Design review of a minibinder against an archaeal dinitrogenase iron-molybdenum cofactor biosynthesis domain-containing protein

This site asks a binder to cover small aliphatic side chains, spread across a loop and neighbouring helices, while accommodating the polar and charged groups among them. Shielding hydrocarbon from water is generally favorable, but burying a polar group without a partner carries a cost. The target is a dinitrogenase iron-molybdenum cofactor biosynthesis domain-containing protein from Archaea, and the binder is a helical miniprotein of 73 residues. All structures and binding effects described here are computed predictions, not laboratory measurements.

Target sequence: MRFAIAVSGIKVSGPGEAGEILVYDMDESSKLLESYENPALTVLTARGIAMIKSVIDKGVEKLVISGIGDHAFEYAAGRIELLNGHGMSRDEVLAKILKGELEQVKVASHRVGHHHTHS

Starting binder: PPSPEERRDQRNAARLADVMLDYVRFSLGEDAERRLAAAIGEQARRSGATQRSIDDLIRRLFAGEVDWDSVFS

Computed backbone of the complex, before any changes:
């Protein structure tokens, strides 16, 4: 079984914003299988959906992210399990994921929004 | 032969087209996907496809069916 982490540097990041996607084999070693540049960074629109599609196409079953928009969430639902890594580093995710300690993302996080601007 | 930059631009435009085709199939069904694929193909033959031209095309083709600013914001 494969899982992926969307990161910017060492920090878990969002589907449209992450710099890099890390793909792991979910076994006792959590072996890194691949890392690749987030395809969202190469398209001018549909950025979160582009990232989600890329991990689905690689056979990823669980994806760790920080935040997700309504339409990317809707696209992902039923196709890949979303896990909440908000506020975590990659290493914290690796420590928690095998223990089942990461919560599922059940709703899009945009609904919580404060006065912040994404571009 | 195309330059490295042109090859990159073509790959990125193809990536966007694939993403939009998959999303249209997901949200509007296979008939909508086929309509978009045909329109992209026709545009590519006439003038080449870019990310901007693909984005403009999907917004025109499905304007009354989807609020694309909401979808791709």
């Amino acid at each position: 079984m494969r899982f992926a982490i969307a990161v910017s540097g060492i920090k878990v990041s969002g589907p449209g914003e992450a710099g890099e996607i890390l793909v792991y084999d979910m076994d006792e070693s959590s072996k890194l299988l691949e890392s690749y540049e987030n395809p969202a960074l190469t398209v001018l629109t549909a950025r979160g959906i582009a990232m989600i599609k890329s991990v689905i196409d690689k056979g990823v079953e669980k994806l760790v992210i920080s935040g997700i928009g309504d339409h990317a969430f809707e696209y992902a639902a039923g196709r890949i399990e979303l896990l909440n890594g908000h506020g975590m580093s990659r290493d914290e995710v690796l420590a928690k994921i095998l223990k089942g300690e990461l919560e599922q993302v059940k709703v899009a996080s945009h609904r919580v929004g404060h006065h912040h601007t994404h571009s | 032969p195309p330059s490295p930059e042109e090859r990159r631009d073509q790959r990125n435009a193809a990536r966007l087209a694939d993403v939009m085709l998959d999303y249209v199939r997901f949200s509007l069904g296979e008939d909508a996907e086929r309509r978009l694929a045909a329109a992209i193909g026709e545009q590519a033959r006439r003038s080449g496809a870019t990310q901007r031209s693909i984005d403009d095309l999907i917004r025109r083709l499905f304007a009354g069916e989807v609020d694309w600013d909401s979808v791709f914001s």

Each trial makes one swap in the reference, meaning the best design so far, initially the starting binder.

Trial 1. Y23→F removes the hydroxyl from a tyrosine in binder helix 1 that rests against target I49. The swap is predicted to be strongly damaging. Phenylalanine still reaches I49, which suggests that the hydroxyl matters, although the contacts reveal no partner for it.

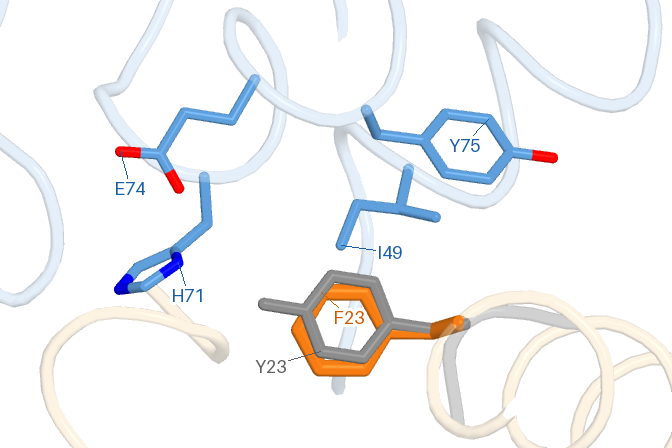
Y23→F beside target I49, H71, E74 and Y75, with the old side chain gray, the new one orange and target residues blue. Each close-up shows one of several predicted models, with close polar atoms joined by dashes; the discussion ignores those that don't recur across predictions.

Trial 2. N12→L replaces a helix 1 amide that only grazes target T42 and V43. The variant scores far below the reference. It cannot be placed reliably on the target, and the faint original contacts do not explain so large a loss.

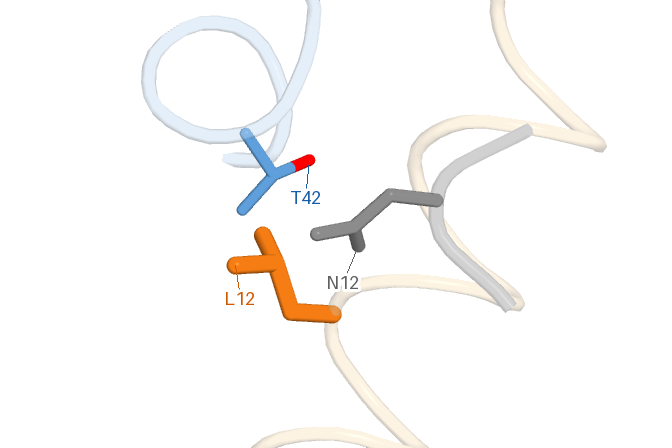
N12→L near target T42, with the variant laid onto the reference's pose.

Trial 3. D22→Y changes a helix 1 aspartate that lies against target K53 and Y75, hydrogen-bonds to Y75 and forms a salt bridge with R79. The predicted damage is large, and the binding geometry becomes uncertain. A bulky neutral ring probably makes a poor substitute for a compact carboxylate beside two basic residues.

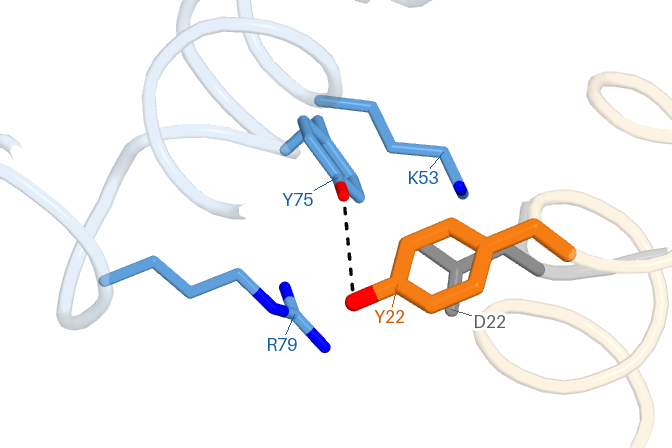
D22→Y with target K53, Y75 and R79.

Trial 4. R59→Y alters a helix 3 arginine that has no consistent contact with the target. This design scores far below the reference. The tyrosine meets H118 in the target's tail, while binder V71 loses target H71 and binder F72 loses target A46. The new contact may come at the expense of how helix 4 sits.

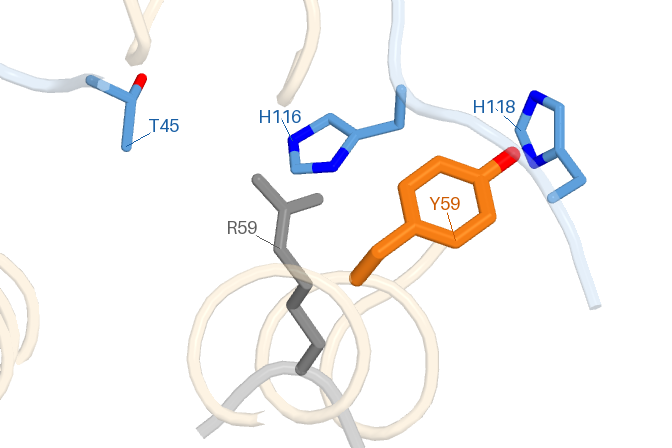
R59→Y with target T45, H116 and H118.

Trial 5. F72→L shrinks a helix 4 side chain that covers target loop residues T45 and A46. The swap is predicted to be tolerated, scoring about level with the reference, which keeps F72. Leucine retains both contacts and adds a backbone hydrogen bond to T45, so an aromatic ring seems unnecessary here.

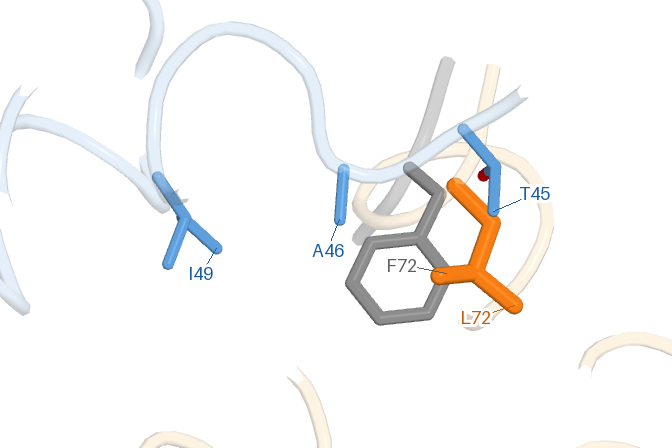
F72→L with target T45, A46 and I49.

Trial 6. R59→E reverses the charge of the helix 3 arginine, which lacks a regular target partner. The result falls far below the reference, with no dependable bound arrangement. Both replacements at this position remove a positive charge, so arginine may support the binder's fold or its longer-range electrostatics.

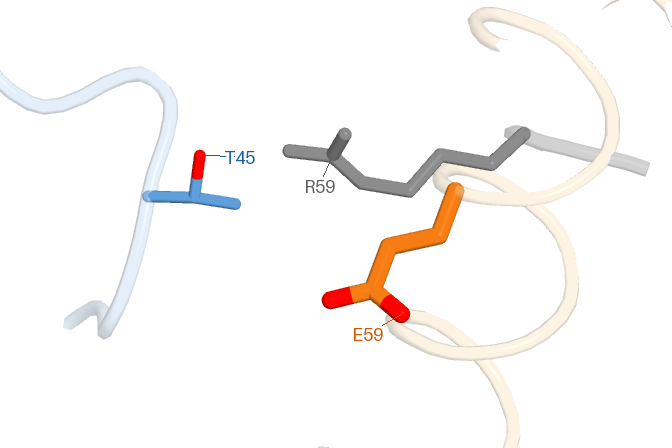
R59→E near target T45, with the variant laid onto the reference's pose.

Trial 7. R52→M puts a neutral, flexible chain in place of a helix 3 arginine that brushes target L44. It is predicted to be damaging. Methionine makes equally marginal contact with L44, so the swap may give up a useful surface charge while burying little in return.

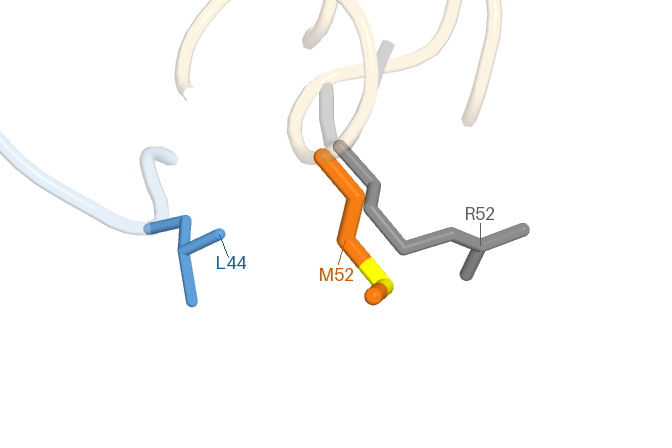
R52→M beside target L44.

Trial 8. D22→E keeps the charge but lengthens the binder side chain that engages target K53, Y75 and R79. The variant scores far below the reference, and its placement is unresolved. Taken with the tyrosine result, this suggests that charge alone is insufficient and that the site needs aspartate's short reach.

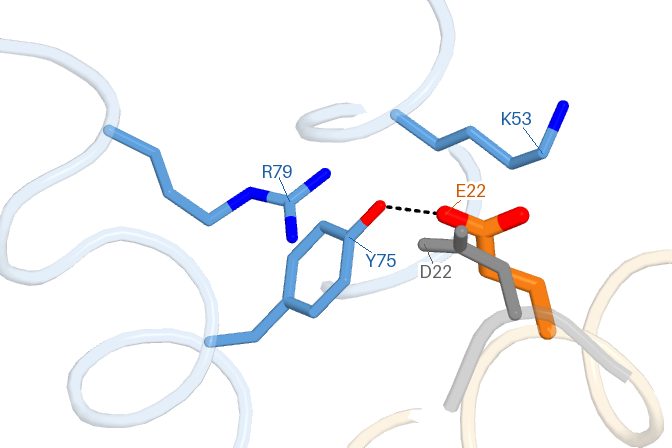
D22→E with target K53, Y75 and R79.

Trial 9. V19→L enlarges a helix 1 valine seated against target I49 and A50. The change is predicted to be severely damaging. No trustworthy model of the complex emerges, but a plausible reading is that the two helices approach too closely to admit leucine.

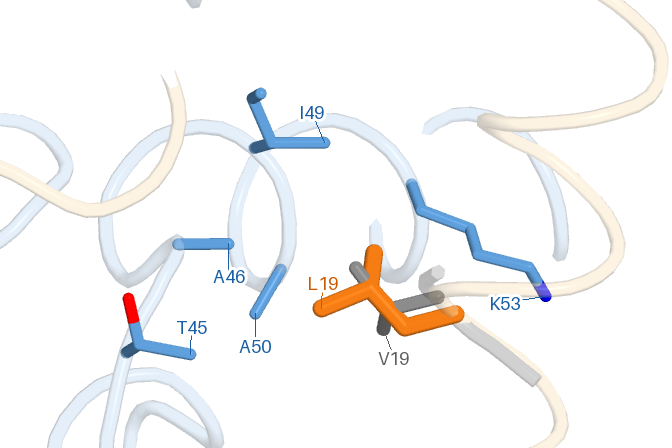
V19→L with target T45, A46, I49, A50 and K53.

Trial 10. S27→R introduces a long, positive side chain at a helix 1 position with no persistent target contact. The swap is predicted to be advantageous, and R27 enters the reference. Arginine only skims target H71, which hardly explains the gain, though attraction to the acidic target residue E74 might contribute.

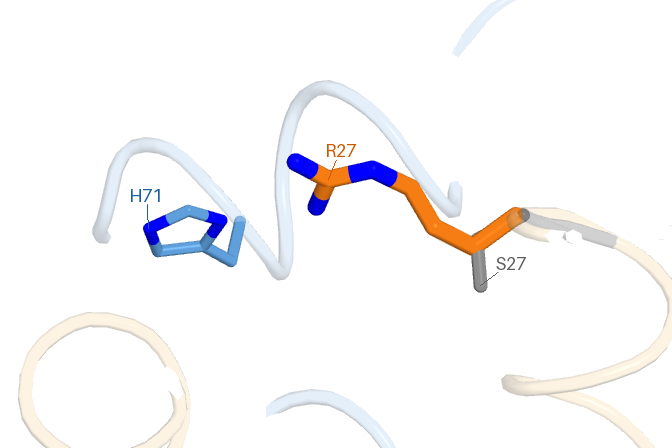
S27→R near target H71.

Trial 11. L16→F places an aromatic ring where a helix 1 leucine meets target V43 and T45. It scores above the reference and is carried forward alongside R27. Phenylalanine keeps the same partners, and binder F72 gains a backbone hydrogen bond to T45. The broader side chain probably fits the loop better and may help settle it against helix 4.

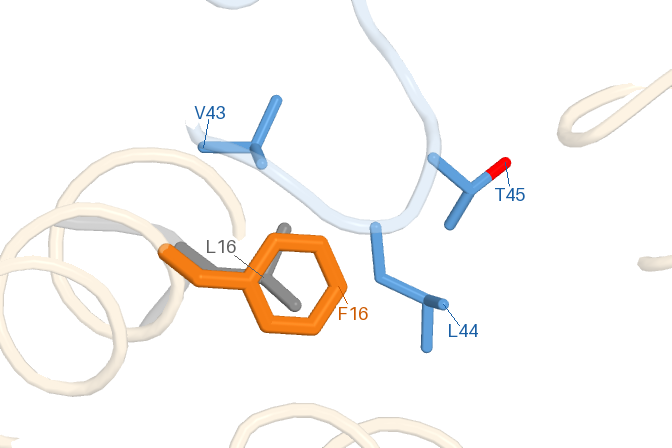
L16→F with target V43, L44 and T45.

Trial 12. Y23→L exchanges the binder tyrosine against target I49 for a branched aliphatic residue. The variant scores below the reference. Leucine holds I49, binder F16 gains target L44, and binder R27 gains a hydrogen bond to target H71 and a salt bridge with E74. However, binder V19 loses I49 and binder V71 loses H71. The added interactions apparently fail to make up for disturbed packing or for the hydroxyl that both replacements at this position lack.

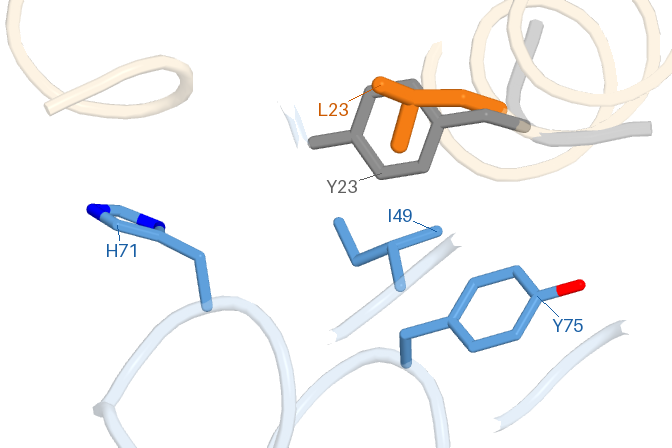
Y23→L with target I49, H71 and Y75.

Trial 13. S70→L replaces the helix 4 serine that hydrogen-bonds to target H71. This swap is predicted to be damaging. Leucine's side chain cannot make that bond and has only glancing contact with the histidine, so a polar interaction is probably lost without compensating burial.

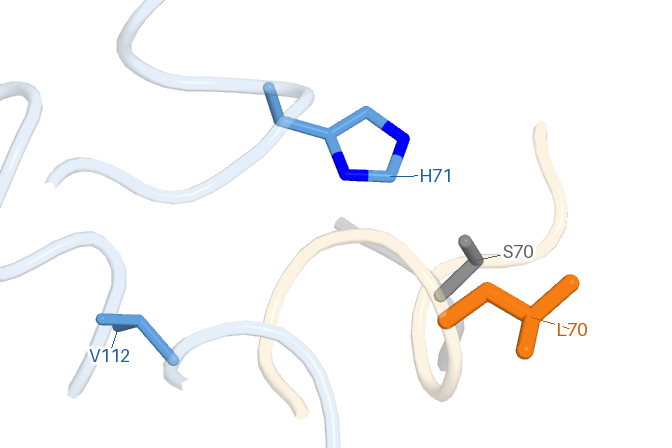
S70→L with target H71 and V112.

Trial 14. M20→F stiffens and enlarges a helix 1 residue that just reaches target A46. The design scores far below the reference. The ring now presses against A46 and binder F16 picks up target L44, but the backbone hydrogen bond between binder F72 and target T45 disappears. Rigid bulk here may shift the loop or crowd the binder's own core.

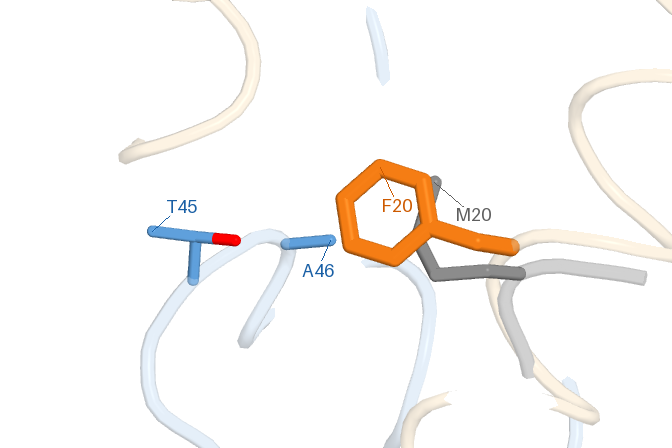
M20→F beside target T45 and A46.

Trial 15. D55→M substitutes a nonpolar chain for a helix 3 aspartate lying against target L44. It is predicted to be advantageous, and M55 joins F16 and R27 in the reference. Methionine rests on target T45 and binder Y23 gains target Y75, while binder R15 loses target V43 and binder F72 loses target A46. Removing a carboxylate from beside a partly hydrophobic loop likely lowers the cost of excluding water.

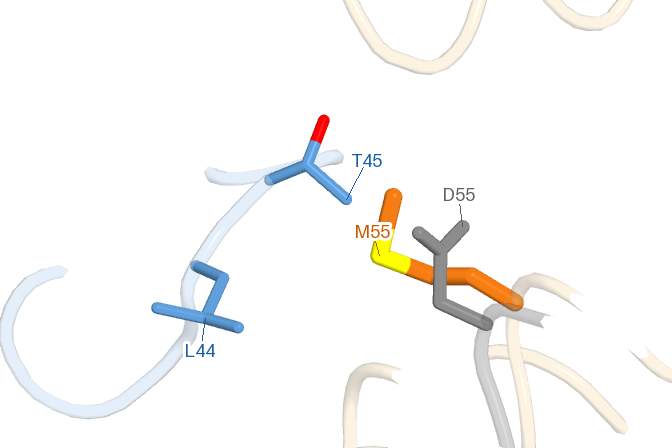
D55→M beside target L44 and T45.

Trial 16. F16→M trades the binder ring over target V43 and T45 for a slender, flexible chain. The variant scores below the reference. Both contacts survive, and binder R15 and M55 reach target V43 and L44 respectively, but binder Y23 loses target Y75. Since phenylalanine outperforms both leucine and methionine, its broad, rigid face seems to offer more than hydrophobicity alone.

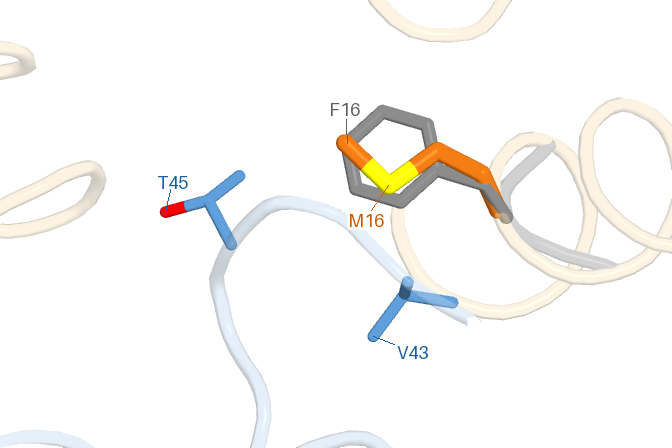
F16→M with target V43 and T45.

Trial 17. R15→G removes a helix 1 side chain that leans on target P39 and hydrogen-bonds to T42. The swap is predicted to be tolerated, with essentially no change, and the reference keeps R15. Glycine makes no lasting target contact, which suggests that the arginine's interactions bring little net benefit.

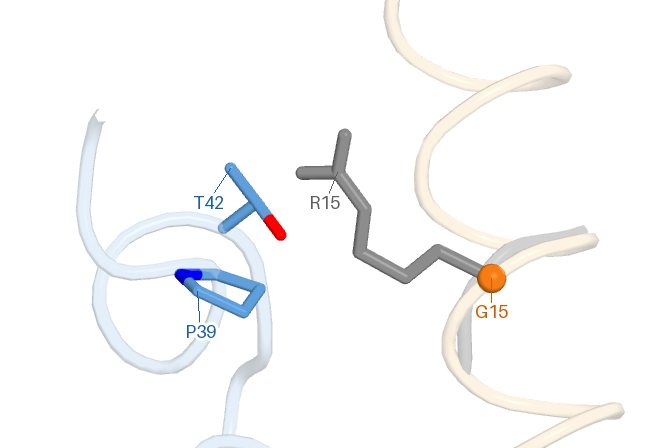
R15→G with target P39 and T42.

The best design overall carries L16→F, S27→R and D55→M. It scores far above the starting binder, and its interface is predicted with confidence.

Final binder: PPSPEERRDQRNAARFADVMLDYVRFRLGEDAERRLAAAIGEQARRSGATQRSIMDLIRRLFAGEVDWDSVFS

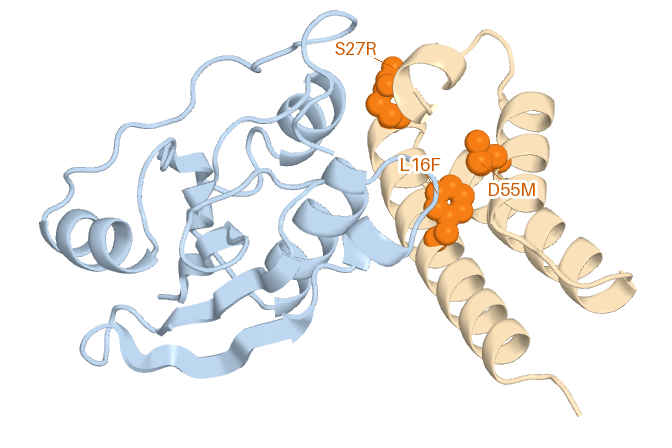
The final complex, with the target pale blue, the binder pale orange and the side chains that differ from the start shown as orange spheres.

Over the target loop from V43 to A46, the predictions favor nonpolar cover: an aromatic ring at binder position 16, methionine rather than aspartate at 55, and either phenylalanine or leucine at 72. Binder Q51 hydrogen-bonds to the backbone of target T42 and L44 in both the starting and final models, though no trial tests its importance.

Against the target helices, the predictions favor a close match of size and polarity. Binder position 19 suits a small valine against target I49 and A50, position 22 a short aspartate facing K53, Y75 and R79, and position 23 a tyrosine against I49 and Y75. Serine at binder position 70 supplies a hydrogen bond to target H71, and arginine is preferred to serine at 27 despite little direct contact. Binder F26 and V71 add packing in this region but remain untested, while the side chain of binder R15 appears dispensable.

The predictions argue against extra bulk at binder positions 19, 20 and 22, and against replacing binder N12, R52, R59 or S70 with the residues tried here. Added hydrophobicity pays at particular points along the loop, whereas elsewhere even a polar residue with little target contact can be costly to remove.